# A nanobody against the RNA-binding protein YhbY

This site on YhbY, a bacterial ribosome assembly protein, poses a problem of mixed chemistry. Its helices and loops present hydrophobic side chains alongside histidines, acids and lysines, so a binder must cover greasy surface while compensating polar groups for the water they lose. All structures and outcomes here are computed, and none comes from an assay.

Target sequence: MYLIGKPAKYLRGLGHHLSPMAMIGKEGITDNLVAAVDNVLNAHELVKVKLQDGCPYEKKEAAELLAQKTKSAIAQIIGKTFLLYRENKKLKDDKKISVPKK

Starting nanobody, 116 residues: EVQLVESGGGLVQAGGSLGLSCSASGLIFSFLIMGWYRQAPGKQREFVARIIGGIDTRYADTVKGRFTISRDNAKNTVYLQMNSLKPEDTAVYYCSSLDADGEEYWGQGTLVTVSS

Folding the sequences together gives this model.
């Protein structure tokens, strides 16, 4: 799923200075990568992923596949990076991102 | 490994101001969430403020309008500007963050004493 509107704009703003927390290299989207992204999404609700040299996917293809495997939404695709968002309702309020309502 | 180091605590008169800082190290990427908590003697640690990214801020009701959290991602540093201090703000102030896997890390704390 692609986020649009106010939620997407807000998350792009948060992600602007965020360093990549996961990388897709020559091995592609492995089960280990999916698990690592899942852990980051559980803890932070937002993850920036970078495509490294040798990645076998184009950026849109990589973002869609990883979003599908992690059941997350795509907030941005730019350059060789993309942002994934997944709300974790189990997080305490002081750890949750204040995403504007649709 | 993540290390958080607070500084800036001290003694201040009621109505005064004090700025705290917290330097983070041990991560290659910017911390997404940084927060401040405090613990007065004999009380439980309580939430004060947190910032997510550079713009998503939240404050405890008891400090709204008086305290401001900000950060400098280039320096991996978060700040807490405390204005209009009250004796009730006396506590050890702790900086906190999460690593990529969601483990909480805490600094050693810095003491703020507000005299009446």
């Amino acid at each position: 799923m692609y986020l649009i509107g106010k939620p997407a704009k807000y998350l792009r703003g948060l992600g602007h200075h965020l360093s990549p927390m996961a990388m897709i290299g020559k091995e592609g989207i492995t089960d280990n990568l999916v698990a690592a992204v899942d852990n980051v999404l559980n803890a932070h609700e937002l993850v920036k992923v970078k495509l490294q040299d040798g990645c076998p996917y184009e950026k849109k293809e990589a973002a869609e596949l990883l979003a599908q495997k992690t059941k997350s939404a795509i907030a941005q695709i730019i350059g060789k990076t993309f942002l994934l968002y997944r709300e974790n309702k189990k997080l305490k309020d002081d750890k949750k991102i204040s995403v504007p309502k649709k | 490994e993540v290390q958080l180091v607070e500084s800036g605590g001290g003694l201040v008169q009621a109505g005064g101001s004090l700025g705290l800082s917290c330097s983070a190290s041990g991560l290659i990427f910017s911390f997404l969430i940084m927060g401040w908590y405090r613990q007065a003697p004999g009380k439980q640690r309580e939430f004060v403020a947190r910032i997510i990214g550079g713009i998503d801020t939240r404050y405890a009701d008891t400090v709204k309008g008086r305290f401001t959290i900000s950060r400098d991602n280039a320096k991996n540093t978060v700040y807490l500007q405390m204005n209009s201090l009250k004796p009730e703000d006396t506590a050890v102030y702790y900086c906190s963050s999460l690593d990529a896997d969601g483990e909480e890390y805490w600094g050693q704390g810095t003491l703020v004493t507000v005299s009446s």

Numbering runs sequentially along each chain, without an antibody scheme. Target residues are always labelled as such, and all others belong to the binder.

In the starting model, CDR2 meets target Tyr10, Leu14 and the stretch from Asp93 to Ser98. Framework Tyr37 and Phe47 meet target Asp94, Ile33 of CDR1 rests against target Lys95, and CDR3 reaches target His44 and Lys95.

## CDR2 and the CDR3 loop

Trial 1 swaps aspartate 56 to tyrosine, aspartate 99 to threonine and alanine 100 to glycine. Basically, this pushes predicted binding far downward. Asp56 hydrogen bonds to target Tyr10 and Ser98, the Asp99 backbone bonds to target His44, and Ala100 makes only glancing contacts. The variant cannot be placed reliably, so its contacts are unknown.

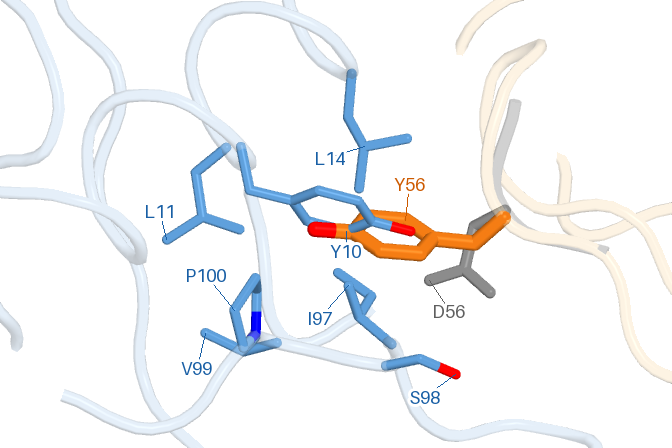
Aspartate 56 to tyrosine, laid onto the earlier pose, with the old side chain gray, the new one orange and target residues including Tyr10, Leu14 and Ser98 blue. Here and below, any dashes link polar atoms that lie close in one sampled model; the text counts only contacts that most of the models share.

In trial 2, swapping arginine 58 to tryptophan and leucine 98 to tyrosine greatly weakens predicted binding. Arg58 hydrogen bonds to target Ser98 and the backbone of target Asp93, while Leu98 lies against target His44 and Lys95. No dependable arrangement emerges with the aromatics, which may be too bulky here.

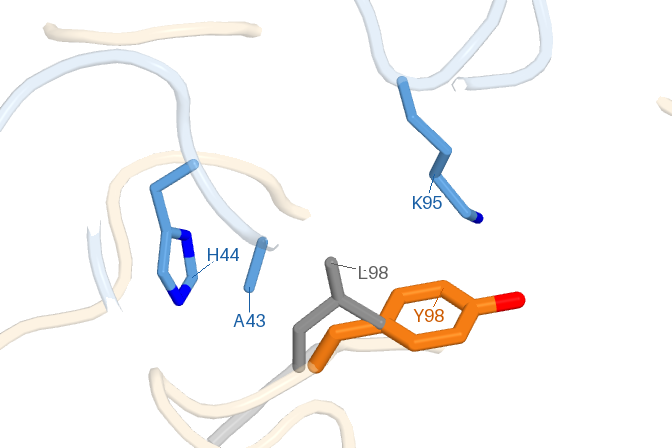
Leucine 98 to tyrosine, laid onto the earlier pose beside target Ala43, His44 and Lys95.

Trial 3 takes isoleucine 33 to aspartate, aspartate 56 to methionine and alanine 100 to phenylalanine. This variant is one to drop, with far worse modelled binding. Its position is uncertain, but methionine cannot reproduce the hydrogen bonds of Asp56, and aspartate lacks the hydrocarbon surface that Ile33 offers target Lys95.

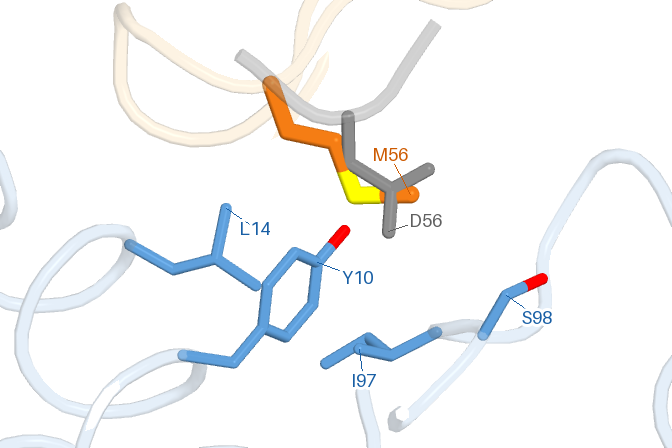
Aspartate 56 to methionine, with target Tyr10, Leu14, Ile97 and Ser98.

Under trial 4, glycine 53 to asparagine and glycine 102 to leucine, interaction is expected to be strongly disfavoured. The glycines only graze target Leu14 and Ala43, respectively, and the variant finds no convincing placement. The loops may need glycine's small size or backbone freedom.

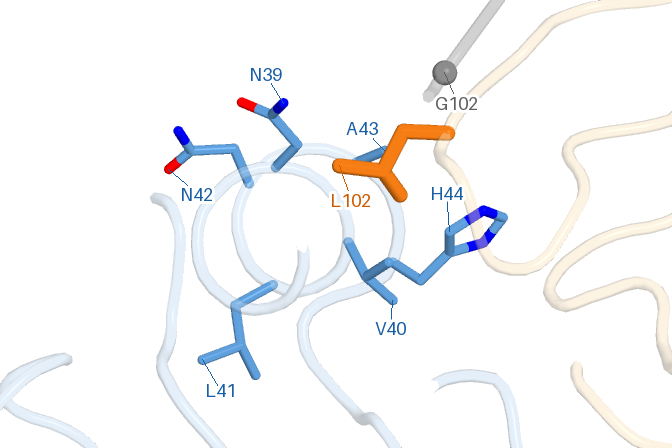
Glycine 102 to leucine, laid onto the earlier pose beside target Asn39 through His44.

## The CDR1 rim and CDR3 near target Lys95

Trial 5, serine 30 to asparagine with aspartate 101 to asparagine, gives a stronger predicted binder. Position 30 still brushes target Leu18 and Ser19, position 101 still brushes target Asn39 and Ala43, and Glu104 loses its salt bridge to target Lys95. These contacts do not explain the gain. Both swaps are carried forward.

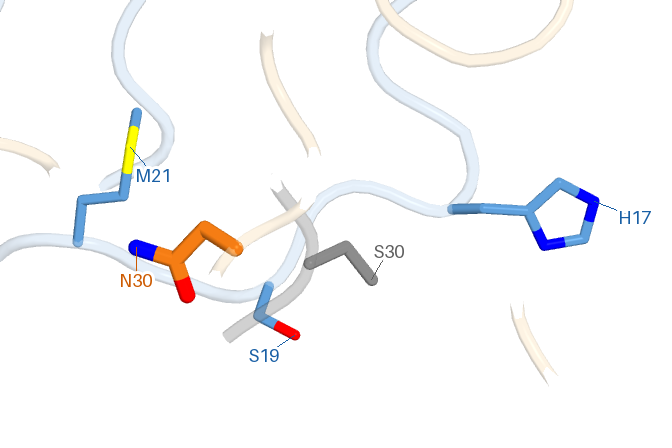
Serine 30 to asparagine, with target His17, Ser19 and Met21.

Trial 6 swaps leucine 98 to aspartate and alanine 100 to valine. Relative to the best design so far, the computed interaction is stronger. Position 98 trades packing against target His44 and Lys95 for a salt bridge to that lysine. Where alanine made faint contact, Val100 rests on target Met21 and hydrogen bonds through its backbone to target His44.

Nearby, Asn101 gains a hydrogen bond to target Asn39, and Glu104 recovers its bridge to target Lys95, although Tyr37 loses its bond to that residue. Charge pairing and fuller hydrophobic contact plausibly both help, and both swaps stay.

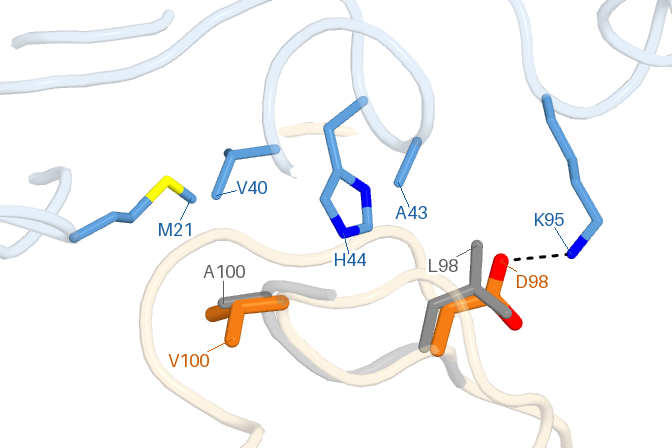
Alanine 100 to valine and leucine 98 to aspartate, with target Met21, His44 and Lys95.

Trial 7 swaps asparagine 30 to arginine and glycine 102 to valine, which pushes predicted binding sharply downward. Asn30 by now sits against target Ser19, while Gly102 skims target Ala43 and His44. The variant has no trustworthy placement, and either larger side chain could crowd the rim.

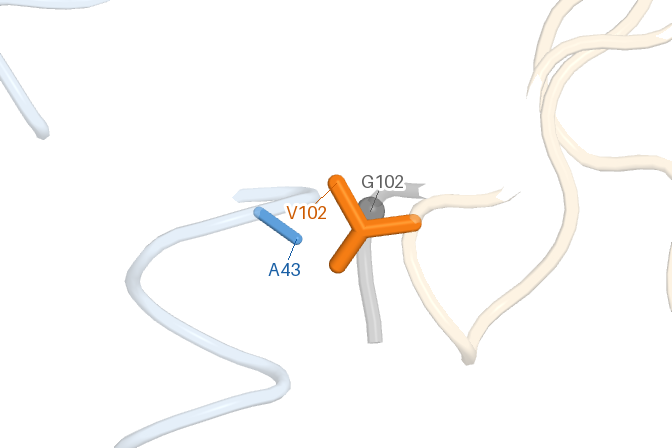
Glycine 102 to valine, beside target Ala43.

In trial 8, swapping asparagine 30 to isoleucine, leucine 32 to tyrosine and aspartate 99 to alanine greatly weakens modelled binding. Position 30 loosens from target Ser19, position 32 shifts from target His44 to target Leu18, and Asn101 loses its bond to target Asn39. Ala99 keeps the backbone bond to target His44, which does not directly use the side chain.

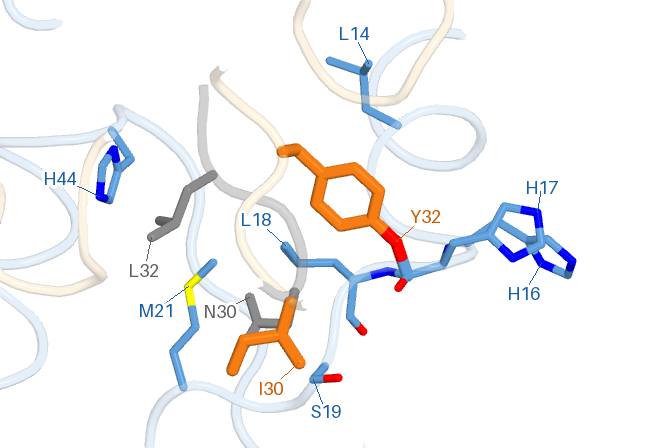
Leucine 32 to tyrosine and asparagine 30 to isoleucine, with target Leu18, Ser19 and His44.

The trial 9 variant, asparagine 30 to lysine with leucine 32 to glutamine, is a drop: it is predicted to bind worse. Lys30 only brushes target Ser19, whereas Gln32 keeps target His44 and adds target Leu18. The looser rim, or a polar amide against hydrophobic surface, may account for the loss.

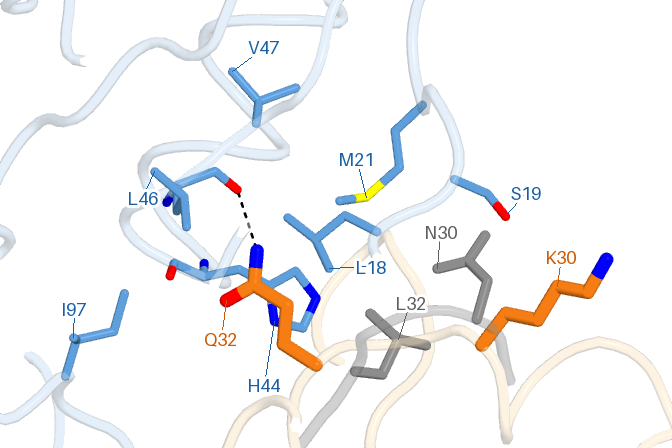
Leucine 32 to glutamine and asparagine 30 to lysine, with target Leu18, Ser19 and His44.

## CDR2 along the target's C-terminal stretch

Under trial 10, leucine 32 to isoleucine and arginine 50 to proline, the modelled interaction is heavily disfavoured. Ile32 adds target Leu18 and Met21 to its contacts. Pro50 still touches target Asp94 but cannot supply arginine's hydrogen bonds to the backbone of target Asp94 and Lys96. That loss probably outweighs the added packing, even though Arg58 picks up the target Lys96 backbone.

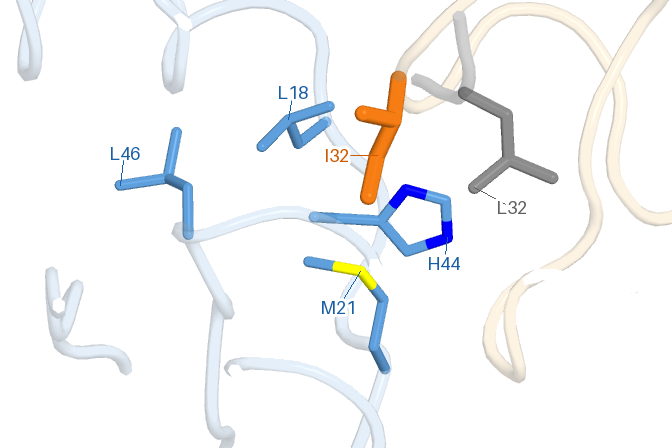
Leucine 32 to isoleucine, with target Leu18, Met21 and His44.

Trial 11, phenylalanine 31 to tyrosine with arginine 58 to valine, yields a weaker predicted binder. Neither ring at position 31 engages the target consistently. Val58 gives up the hydrogen bonds to target Ser98 and the target Asp93 backbone, making this short, nonpolar side chain the likelier cause.

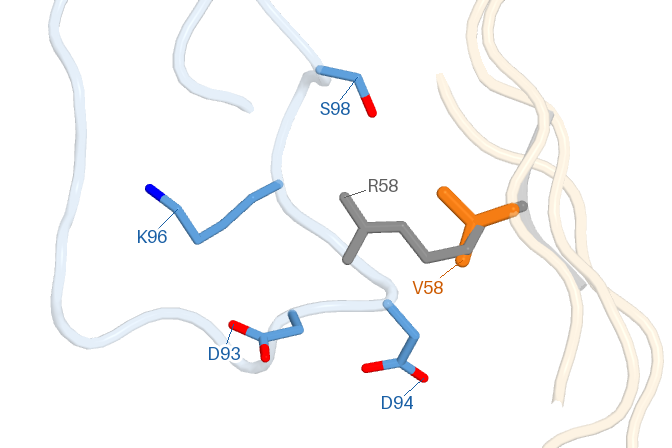
Arginine 58 to valine, with target Asp93, Asp94, Lys96 and Ser98.

Trial 12 swaps phenylalanine 31 to isoleucine, aspartate 56 to glycine and asparagine 101 to tyrosine. Relative to the best design so far, the computed interaction is much weaker. Gly56 loses the hydrogen bonds to target Tyr10 and Ser98, Tyr101 loses the bond to target Asn39, and Arg50 no longer lies against target Asp94. Ile31 grazes target Leu18 and Ile55 gains target Gly13, apparently poor compensation for the polar contacts.

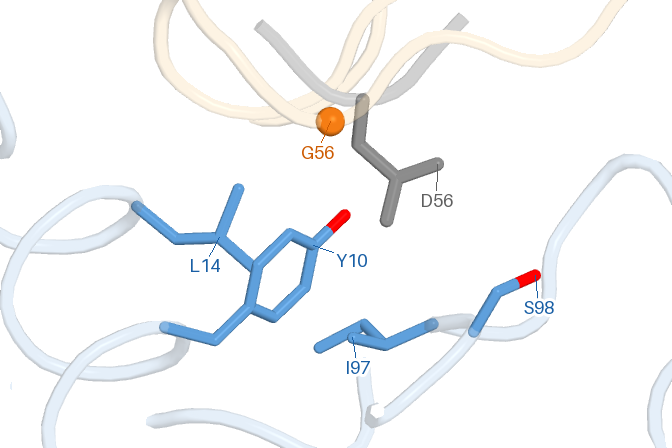
Aspartate 56 to glycine, with target Tyr10, Ile97 and Ser98.

Trial 13 swaps isoleucine 52 to valine and glutamate 104 to aspartate. Basically, this sends predicted binding steeply downward. Ile52 rests on target Ile97 and Glu104 pairs with target Lys95, but the variant's placement is unresolved. Each swap removes just one carbon, suggesting that reach matters at one position or both.

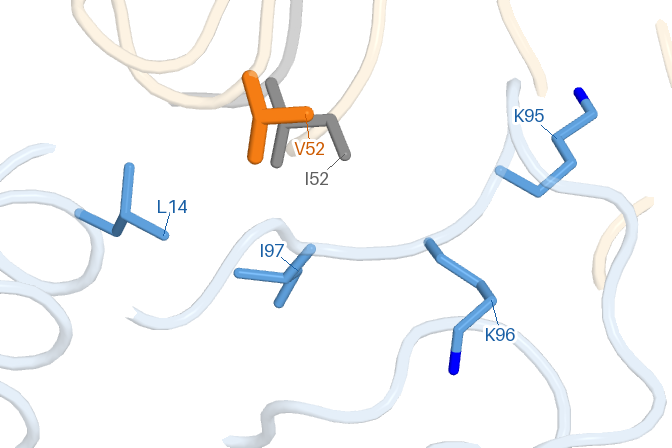
Isoleucine 52 to valine, with target Leu14, Lys95 and Ile97.

In trial 14, swapping isoleucine 33 to tyrosine and aspartate 56 to tyrosine greatly weakens expected binding. Tyr33 keeps contact with target Lys95 and adds a hydrogen bond to it. Tyr56 lies across target Tyr10, Gly13 and Leu14 without aspartate's hydrogen bonds, while Ile52 parts from target Ile97 and Ile55 from target Leu14. The added bulk seems to displace existing packing.

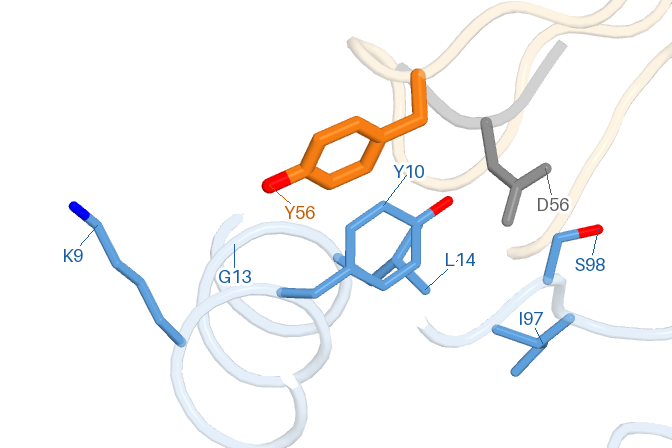
Aspartate 56 to tyrosine, with target Tyr10, Gly13, Leu14 and Ser98.

## Around target Met21 and His44

Trial 15 takes phenylalanine 29 to lysine, leucine 32 to valine and glutamate 103 to valine. The variant is a keeper, predicted to bind better. Val32 retains target His44 and adds target Met21, and Ile33 now reaches target His44 too. Positions 29 and 103 make no lasting contact before or after. A snugger CDR1 is a plausible reason, though no swap is isolated, and all three go forward.

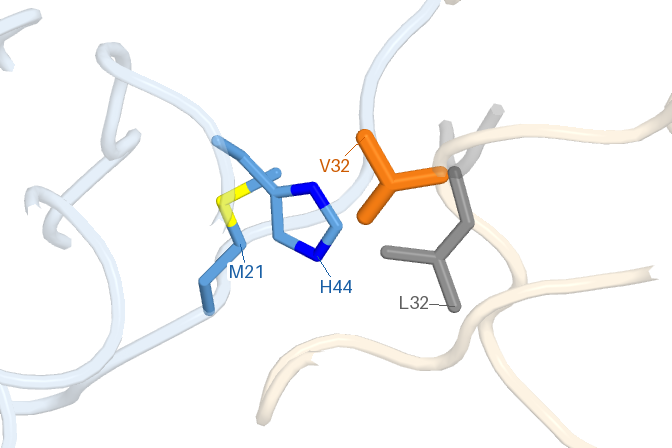
Leucine 32 to valine, with target Met21 and His44.

Under trial 16, isoleucine 33 to valine, aspartate 99 to glutamate and valine 100 to leucine, interaction is predicted to be strongly disfavoured. Leu100 adds target Val40 and a backbone bond to target His44, and Glu99 keeps its own backbone bond. However, Val33 loses the packing against target His44 and Lys95, Val32 leaves target Met21, and Asn101 releases target Asn39. Local gains appear to come at the neighbours' expense.

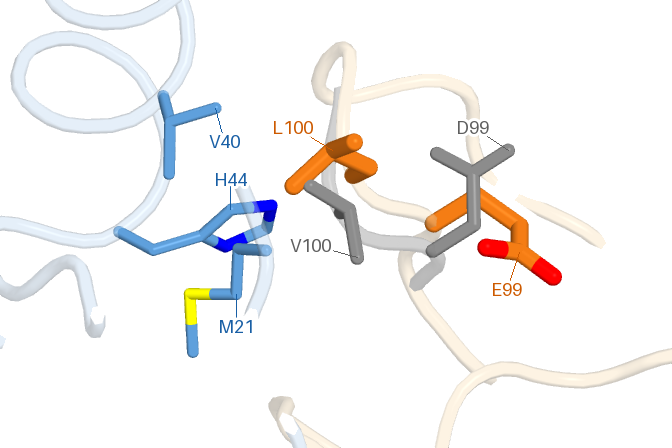
Valine 100 to leucine and aspartate 99 to glutamate, with target Met21, Val40 and His44.

Trial 17, valine 32 to isoleucine with glutamate 104 to aspartate, is a weaker modelled binder than the best design so far. Ile32 keeps target His44 but loses target Met21, while Asp104 preserves the salt bridge to target Lys95. Since isoleucine does reach that methionine in trial 10, its size alone is an incomplete explanation.

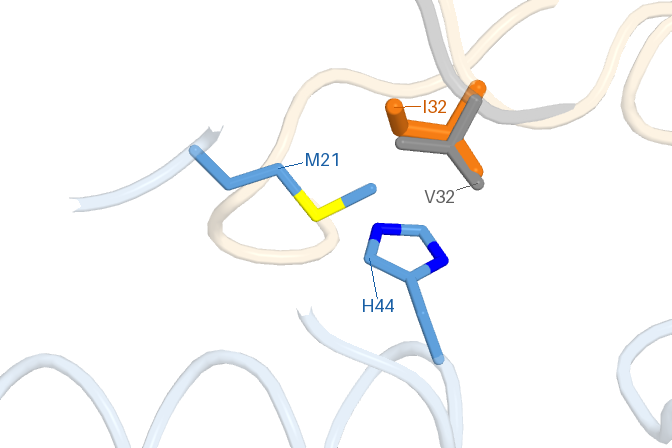
Valine 32 to isoleucine, with target Met21 and His44.

Trial 18 swaps isoleucine 33 to tyrosine, arginine 50 to lysine and valine 100 to tyrosine. Relative to the best design so far, the predicted interaction is far weaker. No reliable complex emerges. Rings may crowd the contacts with target Met21, His44 and Lys95, and lysine keeps the charge but lacks the broad guanidinium group that suits the backbone of target Asp94 and Lys96.

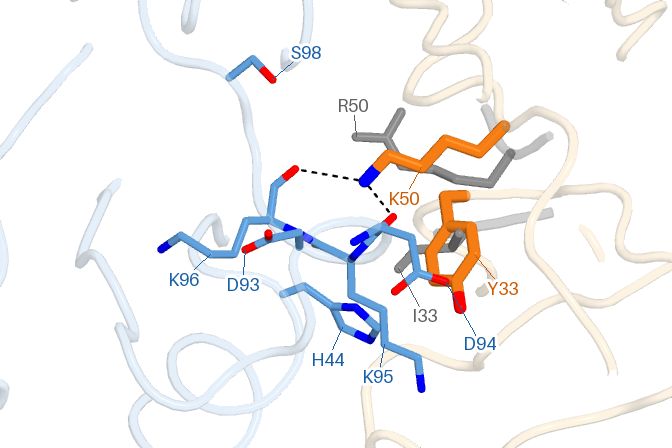
Arginine 50 to lysine and isoleucine 33 to tyrosine, with target His44, Asp94, Lys95 and Lys96.

Trial 19 swaps aspartate 99 to valine, asparagine 101 to glycine and glycine 102 to alanine, pushing computed binding far downward. Val99 loses the backbone bond to target His44, Gly101 loses target Asn39, and Ala102 makes no sustained contact. Val32, Ile33 and Ile52 also shed packing, so an altered CDR3 may shift the whole binder.

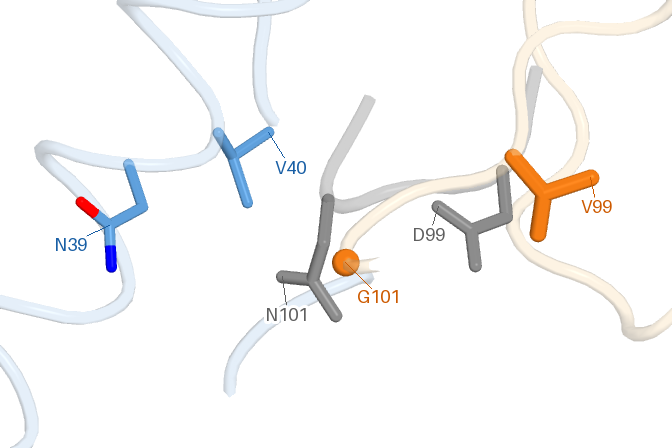
Asparagine 101 to glycine and aspartate 99 to valine, with target Asn39 and Val40.

## The whole interface

The best design overall comes from trial 15 and differs from the start by Lys29, Asn30, Val32, Asp98, Val100, Asn101 and Val103. Its predicted binding is far better than the starting design's, and its interface is modelled with confidence.

Final sequence: EVQLVESGGGLVQAGGSLGLSCSASGLIKNFVIMGWYRQAPGKQREFVARIIGGIDTRYADTVKGRFTISRDNAKNTVYLQMNSLKPEDTAVYYCSSDDVNGVEYWGQGTLVTVSS

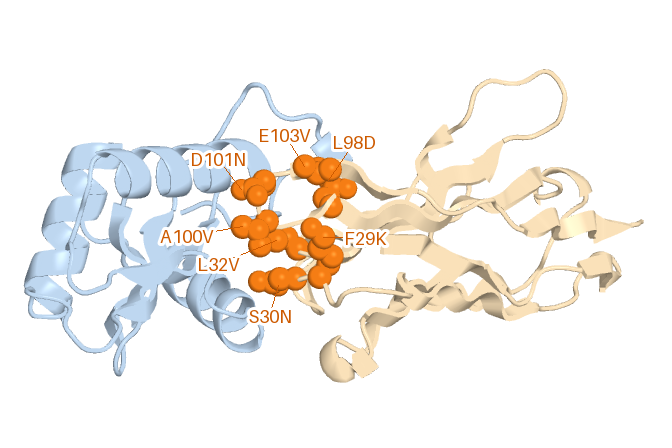
The final complex, with the target pale blue, the binder pale orange and side chains that differ from the start as orange spheres.

The predictions favour polar side chains matched to specific partners: Asp56 for target Tyr10 and Ser98, Arg50 and Arg58 for the backbone of target Asp93, Asp94 and Lys96, and Asn101 for target Asn39. The acids Asp98 and Glu104 pair with target Lys95, while Tyr37 and Phe47 hold target Asp94.

For packing, they favour aliphatic side chains of modest size: Val32 and Val100 at target Met21, Ile33 at target His44 and Lys95, and Ile52 and Ile55 around target Leu14. They also favour a CDR3 shape that keeps the Asp99 backbone bonded to target His44.

Because swaps come in groups, each single preference is an inference. On that footing, the predictions favour keeping Gly53 and Gly102, and avoiding new aromatics at contact positions, shorter side chains at 33, 52 or 104, and any swap that sacrifices the hydrogen bonds of CDR2.